Mutating a nanobody against a YolD-like protein

The target is a YolD-like protein: MAQSIHINTMREMLKAGDPVDITLWTKSGQIQRWRNCISLRYDFYKGVRRVKLLDSRQIRTVRDVCIFEINNLTVFL

The starting nanobody, numbered sequentially rather than by an antibody scheme: QVQLVESGGGMVQPGGSLRLSCAASGFTSDDYVDSWVRRAPGKGPEWVSDILKRSGKTWYADSVKGRFTISRDNAKNTLYLQMNSLKPEDTALYYCARQDVDGPDNTEHWGQGTQVTVSS

Every structure and outcome here is a computed prediction, not a laboratory measurement.

Q: In the starting nanobody, L52 in CDR2 rests against target L40, and D102 in CDR3 forms a salt bridge with target R41. What happens with L to I at position 52 and D to Y at position 102?

A: The modelled interface deteriorates, so the starting design remains the parent, the best so far and the base for further mutations. The new design cannot be placed on the target with confidence. Losing the charge pair is a plausible cause, but the altered branching at position 52 may also matter.

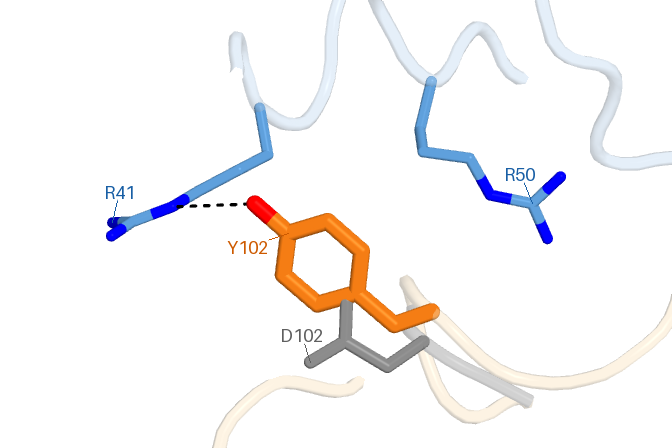
D to Y at position 102 near target R41 and R50, with the old side chain gray, the new one orange and target residues blue. Each close-up shows one of several predicted models, with close polar atoms joined by dashes; the text counts only contacts that most of the models share.

Q: Binder S55 in CDR2 has no consistent partner, while D105 in CDR3 forms a salt bridge with target R50. How do S to Q at position 55 and D to S at position 105 fare?

A: The modelled interface improves greatly, and this design becomes the parent. Q55 still has no steady contact, and S105 only grazes target I59. Elsewhere, binder D50 now packs against target I38, binder W59 trades a hydrogen bond for packing against target G17 and D18, and binder K57 lets go of those two residues. These shifts do not clearly explain the gain, and neither mutation can be credited alone.

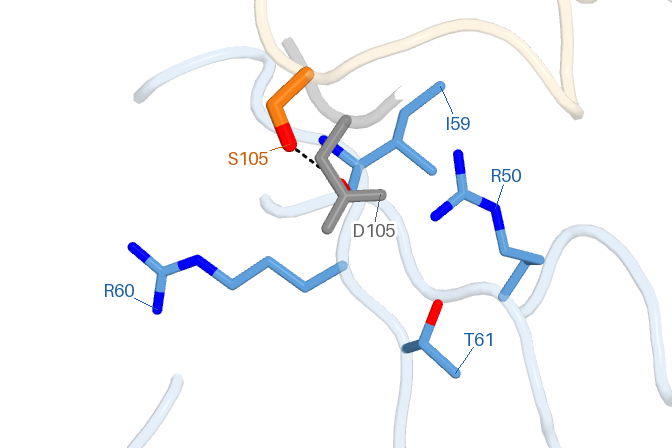
D to S at position 105, with target R50, I59, R60 and T61.

Q: Binder V101 in CDR3 lies against target L40 and R41, and its backbone hydrogen bonds to target R50. What does V to W at position 101 do?

A: The modelled interface deteriorates sharply, leaving no reliable binding pose. The bulky indole probably cannot fit where the loop runs close enough to the target for a backbone hydrogen bond.

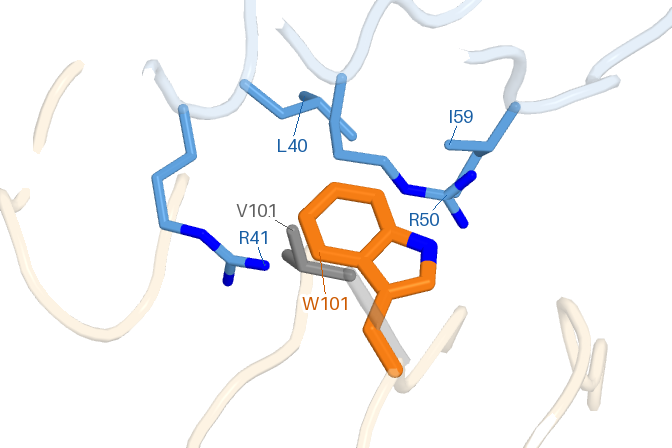
V to W at position 101, overlaid on the parent's pose, with target L40, R41, R50 and I59.

Q: In the parent, S35 in CDR1 hydrogen bonds to target K52 and R57. What follows from S to I at position 35?

A: There is a large deterioration in the modelled interface. I35 merely brushes target K52, and the salt bridge from binder K65 to target D18 is among the other contacts lost. Isoleucine has no hydroxyl, so it likely leaves two charged target side chains short of a polar partner.

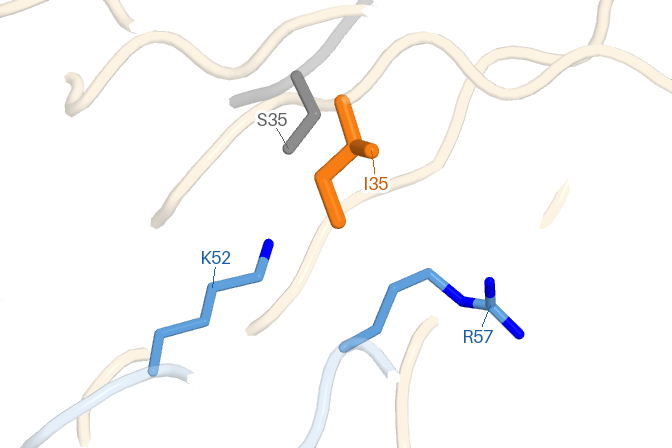
S to I at position 35, beside target K52 and R57.

Q: Binder Q99 in CDR3 hydrogen bonds to target K52 and to both the side chain and backbone of target R57, while leaning on target I59. What about Q to F at position 99?

A: The modelled interface deteriorates severely, and the prediction settles on no clear complex. An amide can both donate and accept hydrogen bonds, a role the larger phenyl ring presumably cannot fill.

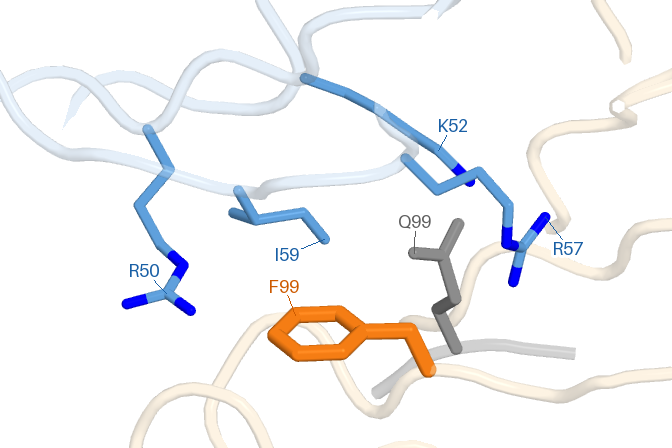
Q to F at position 99, among target R50, K52, R57 and I59.

Q: Binder D102 pairs with target R41. How does the design respond to D to R at position 102?

A: Its modelled interface deteriorates greatly. R102 packs against target R41, putting two positive charges together, and binder R54 ends up near R41 too. Replacing attraction with repulsion is the likely cost.

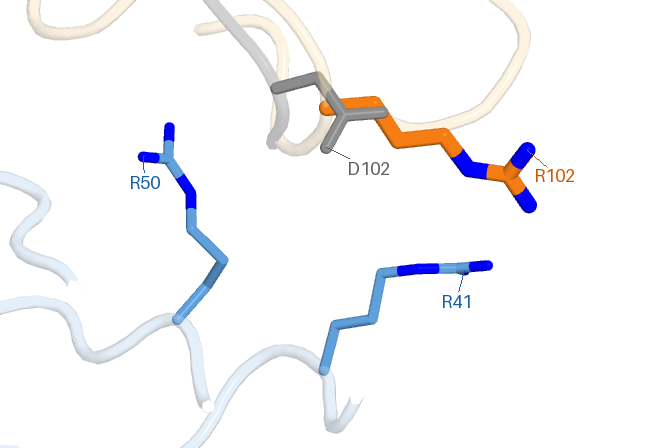
D to R at position 102, with target R41 and R50.

Q: Binder A97, at the base of CDR3, makes only glancing contact with target R57. What comes of A to W at position 97?

A: The modelled interface deteriorates steeply, with no dependable placement of the nanobody. Tryptophan may crowd the space where binder Q99, E108 and W110 meet target R57. A light contact need not mean there is room to spare.

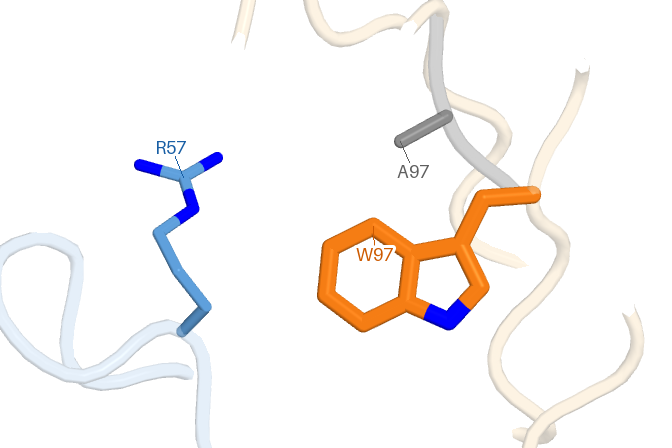
A to W at position 97, next to target R57.

Q: In CDR2, binder D50 forms a salt bridge with target K52 and touches target I38, while binder L52 sits against target L40. What is the effect of D to Y at position 50 with L to M at position 52?

A: The modelled interface deteriorates by a wide margin. Y50 still touches target I38 and hydrogen bonds to the backbone of target G17, while M52 contacts G17 instead of L40. Target K52 picks up binder E108 but loses both D50 and S35. This suggests a rearranged interface whose new contacts do not repay the old, though either mutation could be responsible.

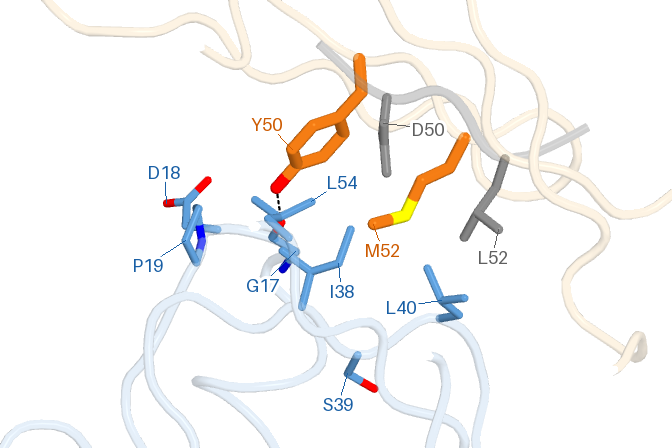
D to Y at position 50 and L to M at position 52, with target G17, D18, P19, I38, S39, L40 and L54.

Q: Binder V33 in CDR1 makes a hydrophobic contact with target L40. How does V to L at position 33 turn out?

A: The modelled interface deteriorates sharply. L33 keeps the contact with target L40 and also reaches target K52, which gains a salt bridge to binder E108. Binder Q99 loses a hydrogen bond to target R57. Even one extra carbon may be enough to disturb the neighbouring polar network.

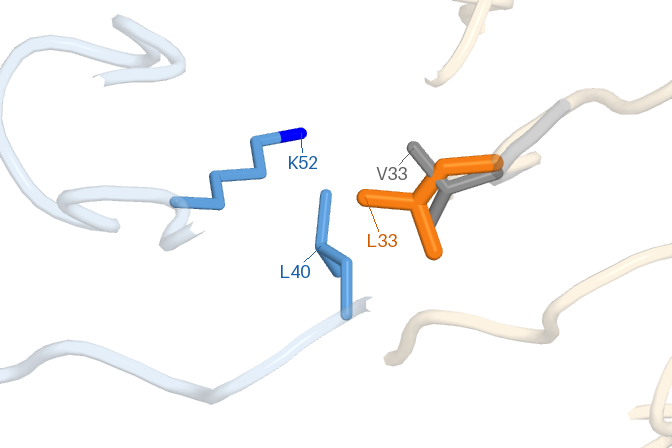
V to L at position 33, with target L40 and K52.

Q: The side chain of binder V101 touches target L40 and R41. What happens with V to D at position 101?

A: A large deterioration of the modelled interface follows, and no convincing pose emerges. Although arginines are nearby, this spot probably needs nonpolar packing, and burying a carboxylate against leucine is costly.

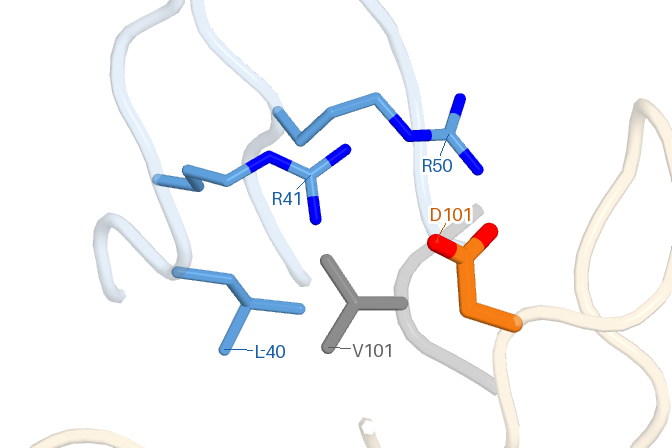
V to D at position 101, overlaid on the parent's pose, with target L40, R41 and R50.

Q: Binder L52 contacts target L40, and the backbone of G103 in CDR3 hydrogen bonds to target R50. What do L to S at position 52 and G to E at position 103 produce?

A: The modelled interface deteriorates severely, and the nanobody's position becomes uncertain. Serine may be too small and polar to cover target L40, but its effect cannot be separated from that of the glutamate.

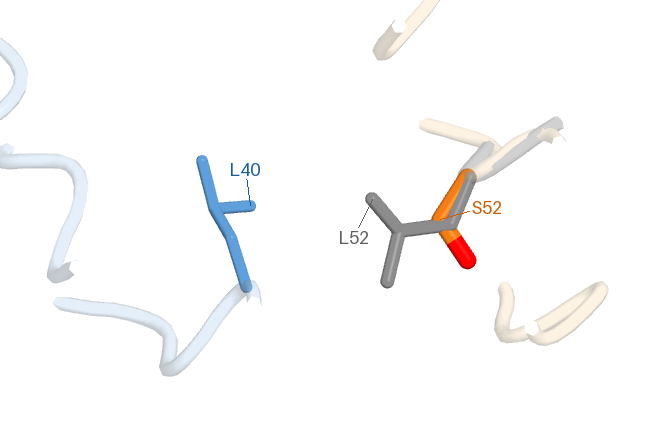
L to S at position 52, overlaid on the parent's pose, with target L40.

Q: Binder A97 grazes target R57, and binder Q99 engages target K52, R57 and I59. How do A to Q at position 97 and Q to W at position 99 fare together?

A: The modelled interface deteriorates greatly, with no trustworthy pose to inspect. Both mutations add bulk near target R57, and an amide at position 97 apparently cannot make up for the one removed from position 99 in this design.

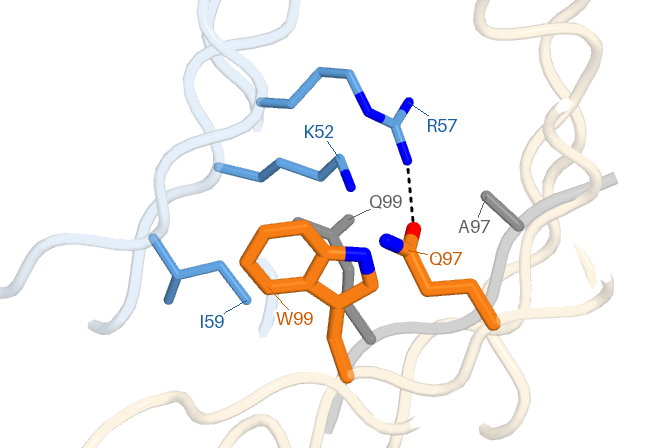
Q to W at position 99 and A to Q at position 97, with target K52, R57 and I59.

Q: Binder Q99 combines packing against target I59 with hydrogen bonds to target K52 and R57. What does Q to L at position 99 do?

A: The modelled interface deteriorates steeply, and no well-defined complex is predicted. Leucine is close to glutamine in size, which points to lost hydrogen bonding, beyond any crowding, as a problem at this position.

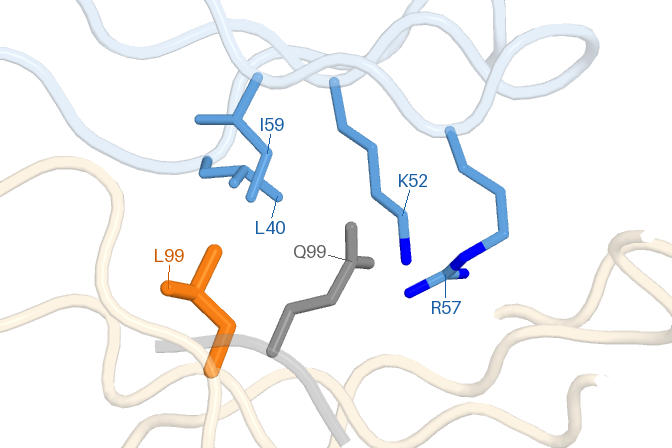
Q to L at position 99, with target L40, K52, R57 and I59.

Q: Binder W59 in CDR2 spans G17 and D18 in a target loop and I38 in a target strand. What follows from W to D at position 59?

A: The modelled interface deteriorates heavily, and the nanobody finds no settled position. Aspartate gives up the broad ring surface that probably supports this patch, and it may also repel target D18.

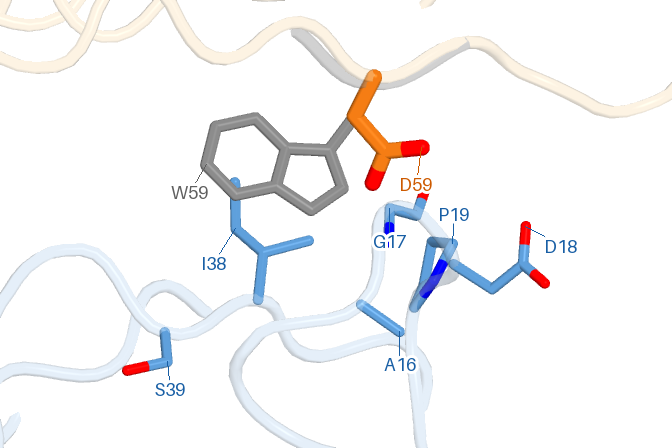
W to D at position 59, overlaid on the parent's pose, with target A16, G17, D18, P19, I38 and S39.

Q: Binder G103 meets target R50 through a backbone hydrogen bond. What about G to T at position 103?

A: The modelled interface is essentially unchanged, and the parent is kept. T103 makes the same bond to target R50, so the position seems to tolerate a modest side chain, perhaps because the main chain does the work.

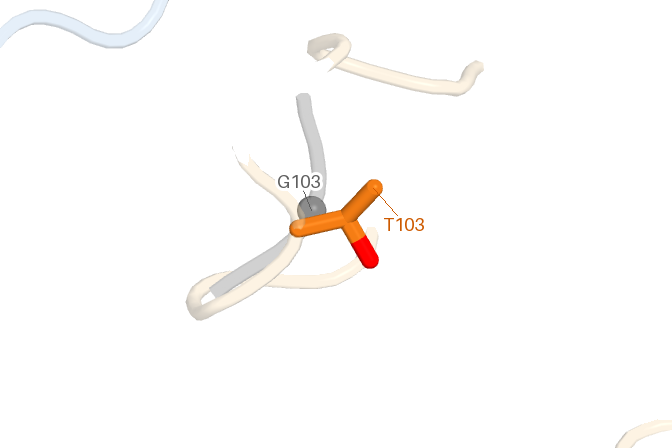
G to T at position 103, with no target residue close enough to draw.

Q: Binder D50 pairs with target K52 and touches target I38, and binder L52 lies against target L40. What comes of D to E at position 50 with L to D at position 52?

A: The modelled interface deteriorates greatly, and no pose can be assigned with confidence. Glutamate keeps the charge but may overreach, while aspartate puts a charge where there was hydrophobic packing. Either or both could be the cause.

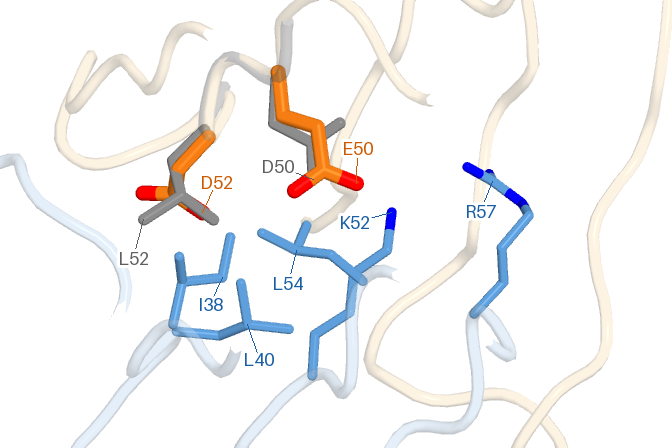
D to E at position 50 and L to D at position 52, overlaid on the parent's pose, with target I38, L40, K52, L54 and R57.

Q: Binder D30 in CDR1 has no lasting target contact, whereas binder Q99 meets target K52, R57 and I59. What is the effect of D to S at position 30 and Q to E at position 99?

A: The deterioration in the modelled interface is large, with no reliable pose. Glutamate has glutamine's shape but normally cannot donate a hydrogen bond, which the backbone of target R57 may require. A contribution from position 30 cannot be excluded.

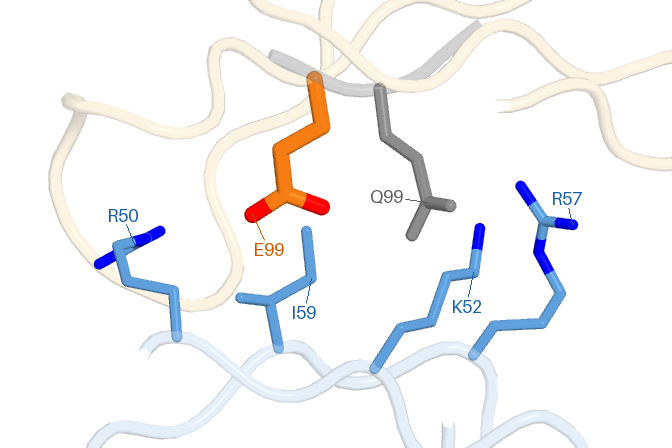
Q to E at position 99, with target R50, K52, R57 and I59.

Q: The main chain of binder G103 hydrogen bonds to target R50. How does G to S at position 103 turn out?

A: The modelled interface improves, and this design becomes the parent. S103 keeps the bond to target R50, and binder N106 gains one to the backbone of target I59, while binder W59 loses touch with target D18. Serine may favor a useful CDR3 shape that flexible glycine and branched threonine adopt less readily.

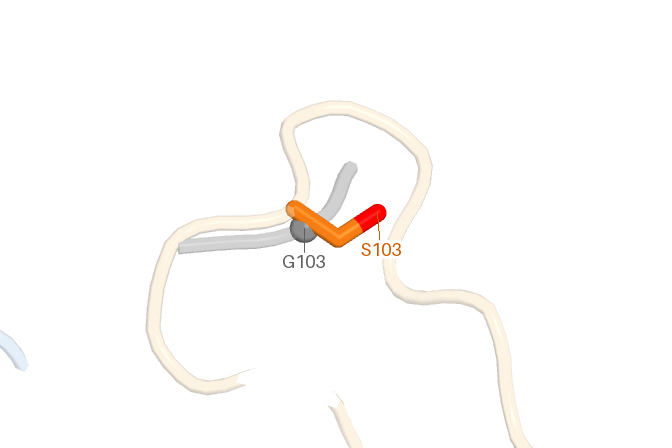
G to S at position 103, with no target residue near enough to show.

Q: Binder D102 still forms its salt bridge with target R41. What happens with D to S at position 102?

A: The modelled interface deteriorates, so the parent stays. S102 only skims target R41, although binder W59 regains a hydrogen bond to the backbone of target G17. The lost salt bridge is the likely reason, consistent with a neutral residue here costing less than the positive arginine.

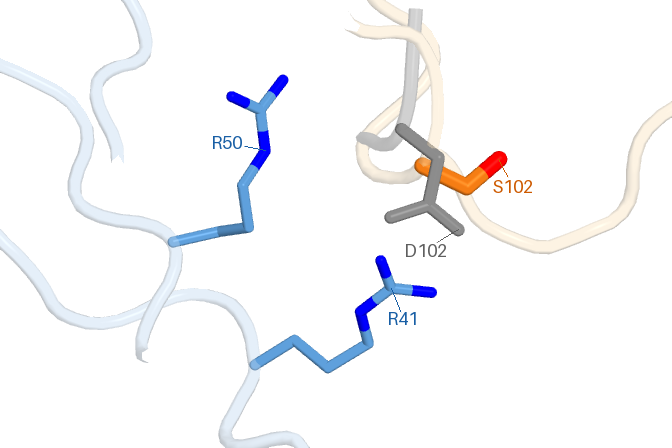
D to S at position 102, beside target R41 and R50.

The best design overall carries S to Q at position 55, G to S at position 103 and D to S at position 105. Its modelled interface improves greatly on the start and is predicted with moderate confidence.

Its sequence is: QVQLVESGGGMVQPGGSLRLSCAASGFTSDDYVDSWVRRAPGKGPEWVSDILKRQGKTWYADSVKGRFTISRDNAKNTLYLQMNSLKPEDTALYYCARQDVDSPSNTEHWGQGTQVTVSS

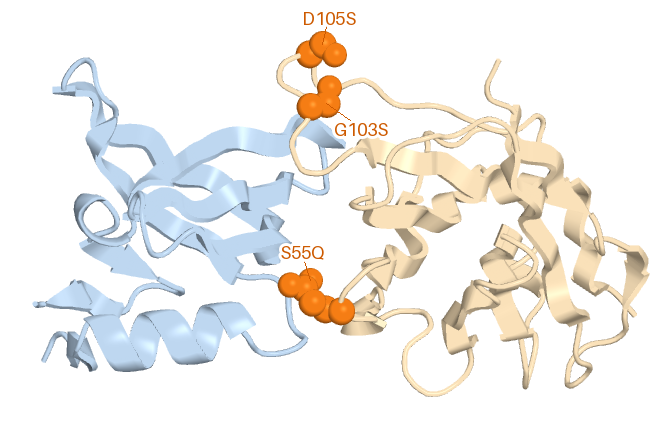
The whole final complex, with the target pale blue, the binder pale orange and side chains that differ from the start as orange spheres.

What does this target want from a binder? The predictions favor closely fitted polar partners for its basic strand residues. Target K52 and R57 are met by a small hydroxyl at binder position 35 and a glutamine at 99, with binder D50 pairing with K52 and binder E108 with R57. Target R41 takes the acidic binder residues D31 and D102. Target R50 is held by the CDR3 backbone, with serine the best residue tried at position 103, and the best design does without an acid at 105.

Around that network, the predictions favor compact hydrophobic side chains against target L40, supplied by binder V33, L52 and V101. Broad aromatic rings cover the rest: binder W59 on target G17 and I38, and the unmutated framework residues W47 on target P19 and L54 and W110 on target R57. They disfavor extra bulk at binder positions 33, 97 and 101, hydrophobic replacements at 35 and 99, acids at 59 and 101, and loss of the negative charge at 102, above all its reversal.